# Side-chain substitutions in a minibinder for a bacterial acetyltransferase

A site that mixes aromatic rings, aliphatic patches, charged side chains and exposed backbone asks a binder to cover nonpolar surface without leaving polar groups unpaired. Here that problem was posed to a 63-residue minibinder by the [ribosomal protein bS18]-alanine N-acetyltransferase of Bacillota. All structures and outcomes below were computed, and remain predictions untested by experiment.

Target sequence: MLVRGIKRDDLDQITEIEKTCFSLPWSRESYERELDNKLAYYQCAEENGVVMGYMGMWRILDECHITNVAVLPQYRKKGVATHLINKMIEICKCSEITQMTLEVRESNIPAINLYKKFGFLEHGKRPRYYQAPIEDAIIMWKRI

Starting binder: QGQISKAHAWLLVYERAIEKYEKALEEGDEESEKIIKKLEEVLDELEKIKENDPEIREFLASQ

Here is the predicted structure of the unmutated complex.
Amino acid sequence: MLVRGIKRDDLDQITEIEKTCFSLPWSRESYERELDNKLAYYQCAEENGVVMGYMGMWRILDECHITNVAVLPQYRKKGVATHLINKMIEICKCSEITQMTLEVRESNIPAINLYKKFGFLEHGKRPRYYQAPIEDAIIMWKRI
Amino acid sequence: QGQISKAHAWLLVYERAIEKYEKALEEGDEESEKIIKKLEEVLDELEKIKENDPEIREFLASQ
């Protein structure tokens, strides 16, 4: 398993993962523009040219805001998300970043528990933040 | 698994940038001047992202 920065050639696989994992996927055009976004850091986990999952974040000064974390269902329980999160924490440690934050569906207990294992703590909620279905987000923060 | 829309990500980061900017203006010391310069660069990049992405502009117009 290789964790690396995303490339344009990955976008077909990334947009398919988006459609599989999320009810309101980012458009292909949004990801094409993300390649030019100077605030953005995107990593994918791949093996033999197959993208199994990806993670993205936007940086503002000493904070990183996680935008997306997705793993294809057939590749879950193989440590893909753990490798992606570890890589992002490593990038933050090397970049003078002091905090990471994310939003997660309140009902996504497995993801919340995984983030807690990495030192993310619950710090509040955003009511009705998610659509399809409507659901509160839990706000989580980690100090680096 | 987690995701926010790109338009929500833009707005979230913009609001954080404005908060930090206002705090730095209030403090007014030499370190705050360095923070203001960096935040001006972030806000410039956010403006470029908005200008290049009709989905973000449409979202903001609907707010």

The binder laid a short strand against the target's backbone and reached neighbouring surfaces with its helices. Each variant was made from, and compared with, the best design so far, called the reference.

## 1. G2R

G2R ranked level with the starting design. Gly2, in the binder's strand, made a backbone hydrogen bond with target Val69. Arginine kept it, lay against target Ile66 and bonded to the backbone of Ile66 and Thr67. The cost of removing water from its charge may have offset these additions.

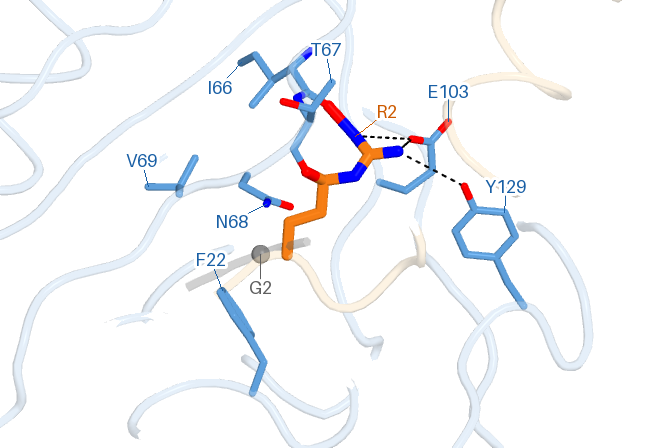
G2R, with the old residue in gray, the new in orange, and target residues including Ile66, Thr67 and Val69 in blue. Dashes in these pictures mark polar contacts in a single prediction; the text follows the consensus of the predictions, so the two can differ.

## 2. N52W

N52W left the ranking essentially unchanged. At the end of the binder's second helix, Asn52 had bonded through its backbone to target Arg33. Tryptophan instead rested against target Arg33 and Asp36, while binder Ile4 reached target Glu103, apparently an even trade.

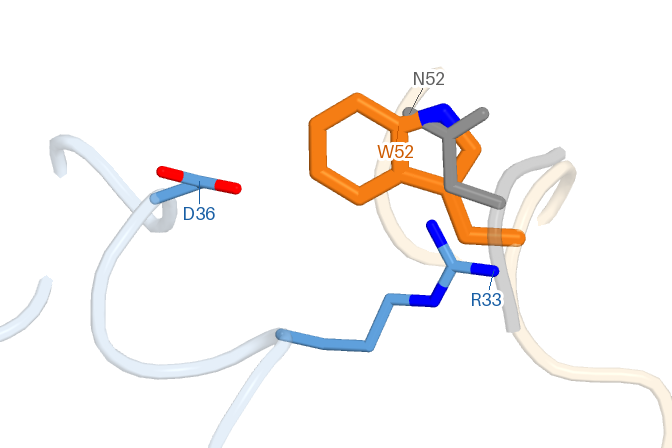
N52W beside target Arg33 and Asp36.

## 3. Q3I

Q3I was predicted to be harmless. In the binder's strand, isoleucine preserved glutamine's contact with target Phe22 and Trp26 but could not hydrogen-bond to Glu18. New packing of binder Leu12 against target Glu103, and binder Arg16 against target Trp141, may have compensated.

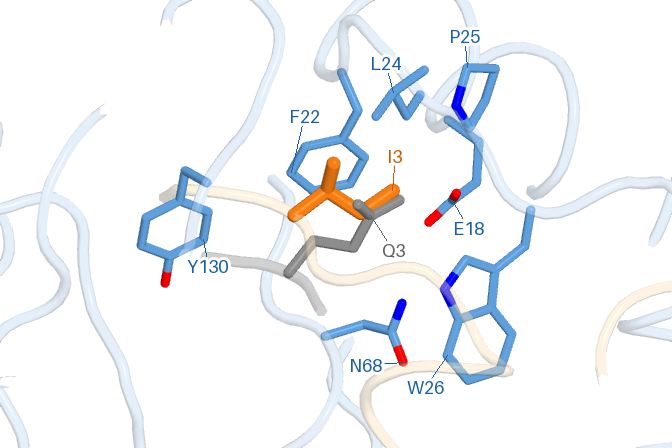
Q3I among target residues including Glu18, Phe22 and Trp26.

## 4. N52Y

With N52Y, the variant ranked neither higher nor lower. Tyrosine retained asparagine's backbone hydrogen bond to target Arg33, which needs no particular side chain, and its ring found no steady partner.

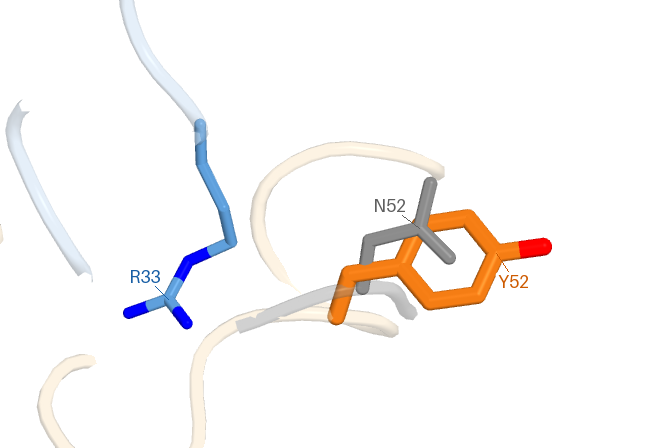
N52Y next to target Arg33.

## 5. K6I

K6I made no appreciable difference to the ranking. Early in the binder's first helix, Lys6 had formed a salt bridge with target Glu34 and a hydrogen bond to the backbone of target Ser30. Isoleucine kept only the packing against target Trp26 and Trp58, suggesting that the polar links brought little net benefit.

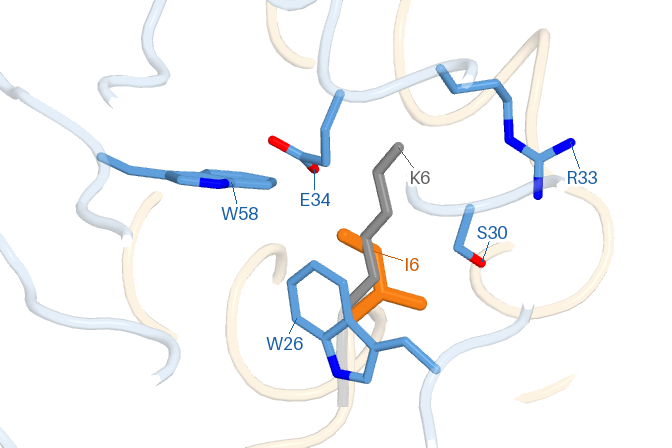
K6I with target Trp26, Ser30, Arg33, Glu34 and Trp58.

## 6. P54E

P54E was predicted to be neutral. Pro54, opening the binder's third helix, only grazed target Arg33. Glutamate made no lasting contact with the target, so an opposite charge nearby was not enough to create a salt bridge.

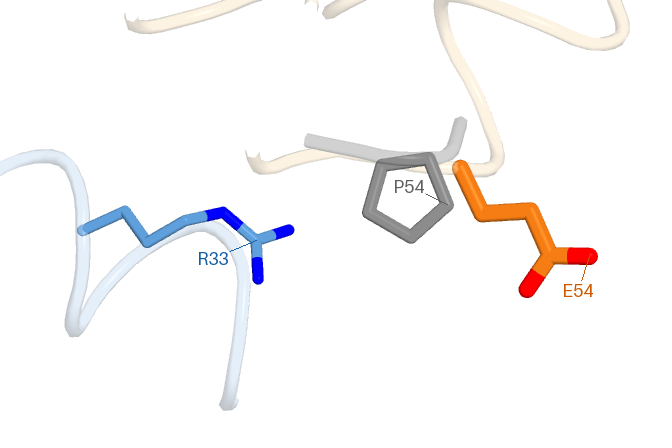
P54E near target Arg33.

## 7. E45Q

The E45Q variant ranked alongside the reference. On the binder's second helix, glutamine still leaned on target Lys38 and Leu39 but lost glutamate's hydrogen bond to the backbone of that lysine. Both the bond and the negative charge appeared dispensable.

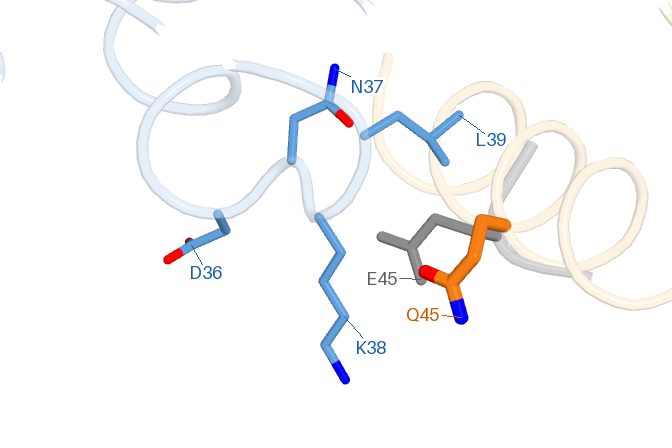
E45Q facing target Asp36, Asn37, Lys38 and Leu39.

## 8. L39F

L39F neither improved nor worsened the modelled interface. Leu39 in the binder's second helix touched target Leu61, and the larger phenylalanine also covered Ile60. Packing grew elsewhere too, but binder Ile49 left target Trp58 and binder Glu45 lost its hydrogen bond, so gains and losses may have cancelled.

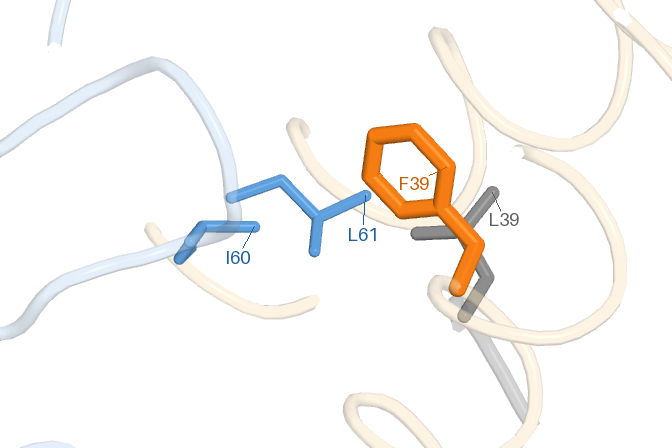
L39F beside target Ile60 and Leu61.

## 9. K38R

K38R ranked much like the reference. Lysine and arginine at this position in the binder's second helix both met target Leu61, as their hydrocarbon stems allow. Arginine also brought its charge near target Arg59, possibly offsetting a new contact between binder Gln1 and target Phe22.

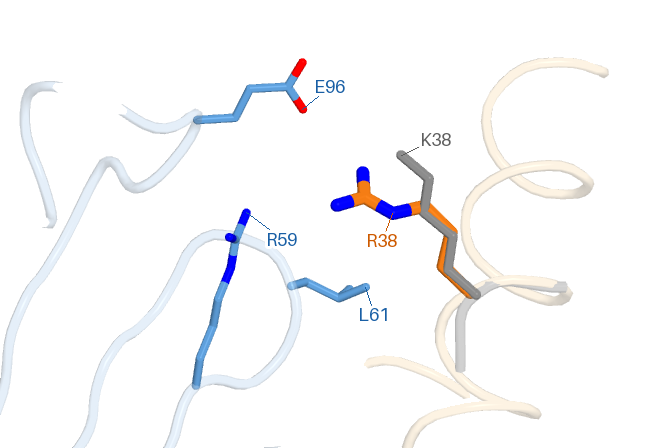
K38R with target Arg59, Leu61 and Glu96.

## 10. K6L

K6L was predicted to neither stabilize nor destabilize the complex. Leucine sat against target Trp26, Ser30 and Trp58, without lysine's hydrogen bond or salt bridge. As with isoleucine, a nonpolar side chain seemed sufficient beside these rings.

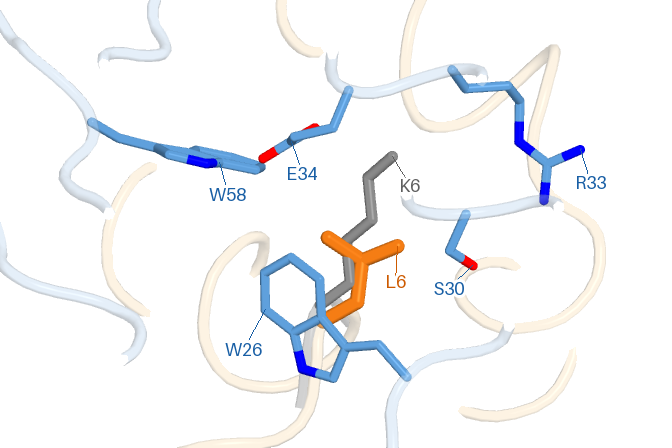
K6L amid target Trp26, Ser30, Arg33, Glu34 and Trp58.

## 11. N52L

The ranking held steady with N52L. Leucine lost the backbone hydrogen bond to target Arg33 and merely brushed that residue. With amide, aromatic and aliphatic side chains faring alike, binder position 52 appeared to contribute little.

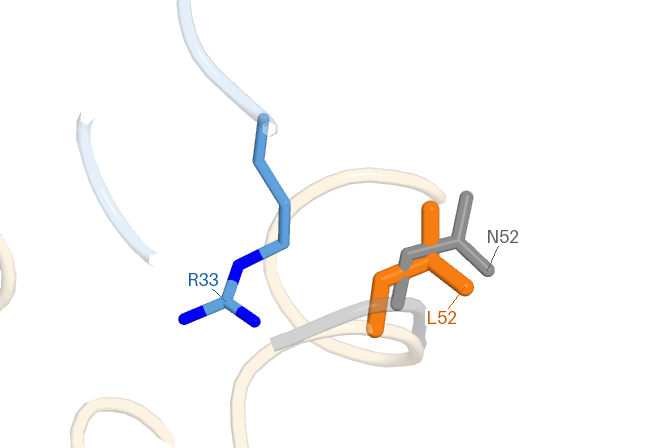
N52L near target Arg33.

## 12. W10F

W10F was a harmless substitution in the model. On the binder's first helix, phenylalanine maintained tryptophan's contact with target Trp58, so a smaller ring seemed adequate. Binder Lys6 gained packing against target Ser30, while binder Glu45 lost its hydrogen bond.

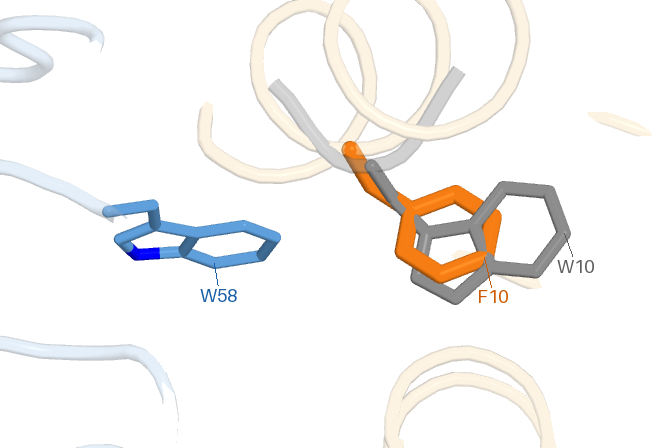
W10F beside target Trp58.

## 13. D53G

D53G ranked no better or worse, and the starting design remained the reference. Asp53, in a binder loop, had rested against target Arg33, which glycine hardly reached. Binder Glu55 formed a salt bridge with that arginine, perhaps making up the loss.

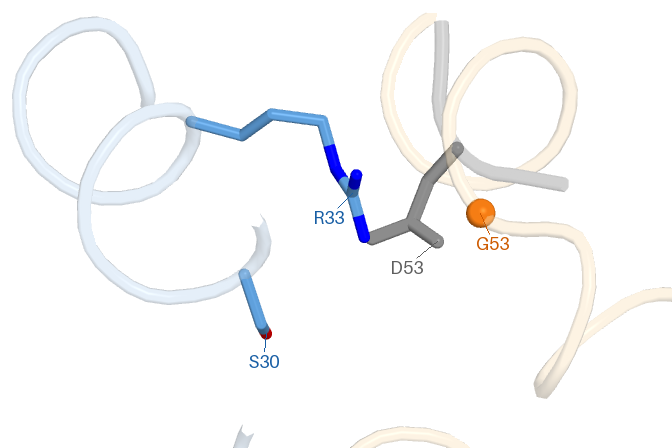
D53G with target Ser30 and Arg33.

## 14. H8Q

H8Q ranked far better and became the reference. His8, in the binder's first helix, had only skimmed target Tyr129. Glutamine settled against this loop residue and hydrogen-bonded to its backbone, probably because a flexible amide could reach a geometry that the histidine ring could not.

The effect spread to neighbouring binder residues. The backbone of Gln3 bonded to target Tyr130, Ile4 shifted its packing from target Tyr129 to Thr67, and Ala9 met target Trp58. The gain may therefore have come from seating strand and helix together.

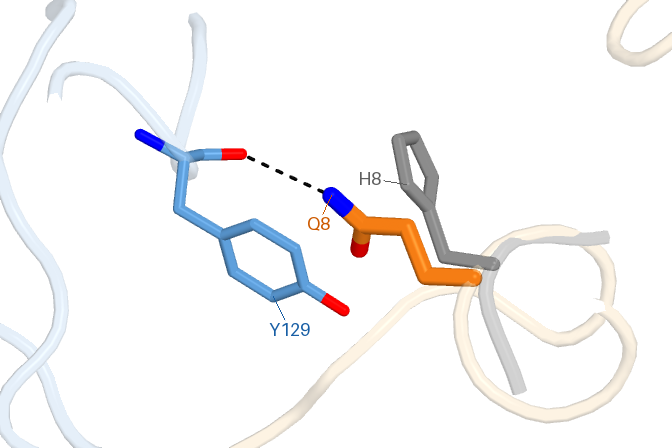
H8Q next to target Tyr129.

## 15. E45K

Added to the H8Q reference, E45K ranked worse and was dropped. Lysine kept contact with target Leu39 but lost both the packing and the hydrogen bond with target Lys38. Although some packing appeared elsewhere, binder Gln1, Gly2 and Gln3 lost backbone hydrogen bonds to target Asn108, Val69 and Tyr130, respectively.

Since neutral glutamine had been tolerated in the earlier reference, repulsion between the lysines was a plausible cause. The local contacts did not explain the distant losses.

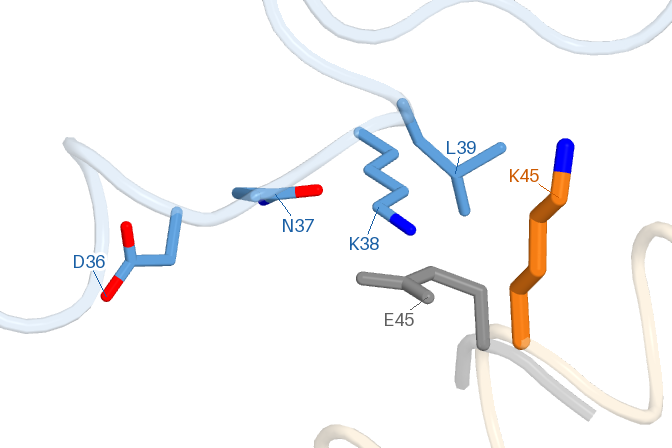
E45K facing target Asp36, Asn37, Lys38 and Leu39.

## 16. K6P

The modelled interface improved with K6P, which was carried forward alongside H8Q. Proline kept contact with target Trp26, gave up lysine's links to Ser30, Glu34 and Trp58, and removed a positive charge near target Arg33. Binder Gln3 gained a hydrogen bond to target Asn68, while binder Asn52 and Glu55 lost theirs to target Arg33 and Ser30.

Isoleucine and leucine had removed the same charge without benefit, which pointed to proline's rigid backbone, often well suited to the start of a helix. Those variants lacked H8Q, however, so the comparison was imperfect.

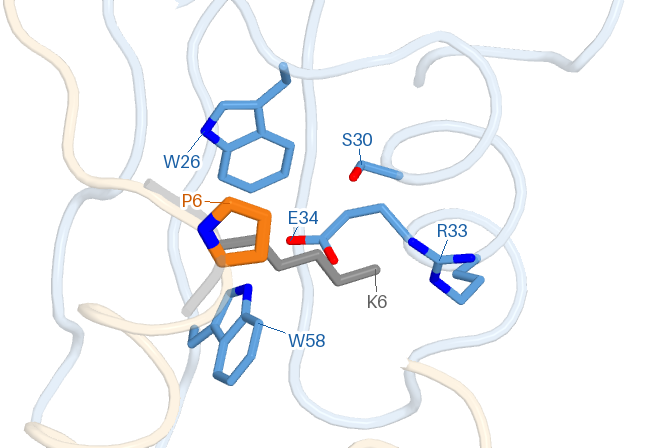
K6P with target Trp26, Ser30, Arg33, Glu34 and Trp58.

## The resulting design

The best design, K6P/H8Q, ranked far higher than the start, and its interface was predicted with confidence.

Final binder: QGQISPAQAWLLVYERAIEKYEKALEEGDEESEKIIKKLEEVLDELEKIKENDPEIREFLASQ

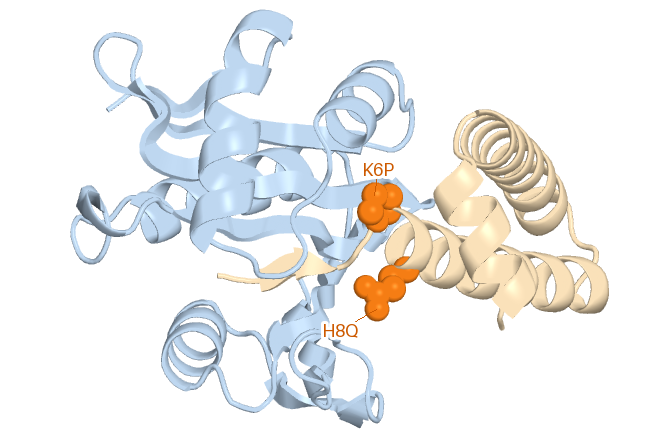
The final complex, with the target pale blue, the binder pale orange and the K6P/H8Q side chains as orange spheres.

## What this target wants from a binder

The predictions favored a binder anchored by backbone hydrogen bonds from residues 1 to 4, followed by a helix with proline at position 6 against target Trp26 and glutamine at position 8 bonded to target Tyr129. That glutamine gave the largest gain.

The favored design covered target Trp58, Ile60, Leu61 and Leu39 with nonpolar side chains at binder positions 9, 10, 13, 39, 42, 46 and 49. Basic residues at binder positions 16 and 20 paired with the target's acidic Asp62 and Glu63 patch. Most of these positions were never varied, so their roles were inferred from contacts.

The predictions argued against lysine at binder position 45, where glutamate or glutamine served. They offered no reward for extra bulk at binder positions 2, 39 or 52, or for the substitutions tried at 53 and 54.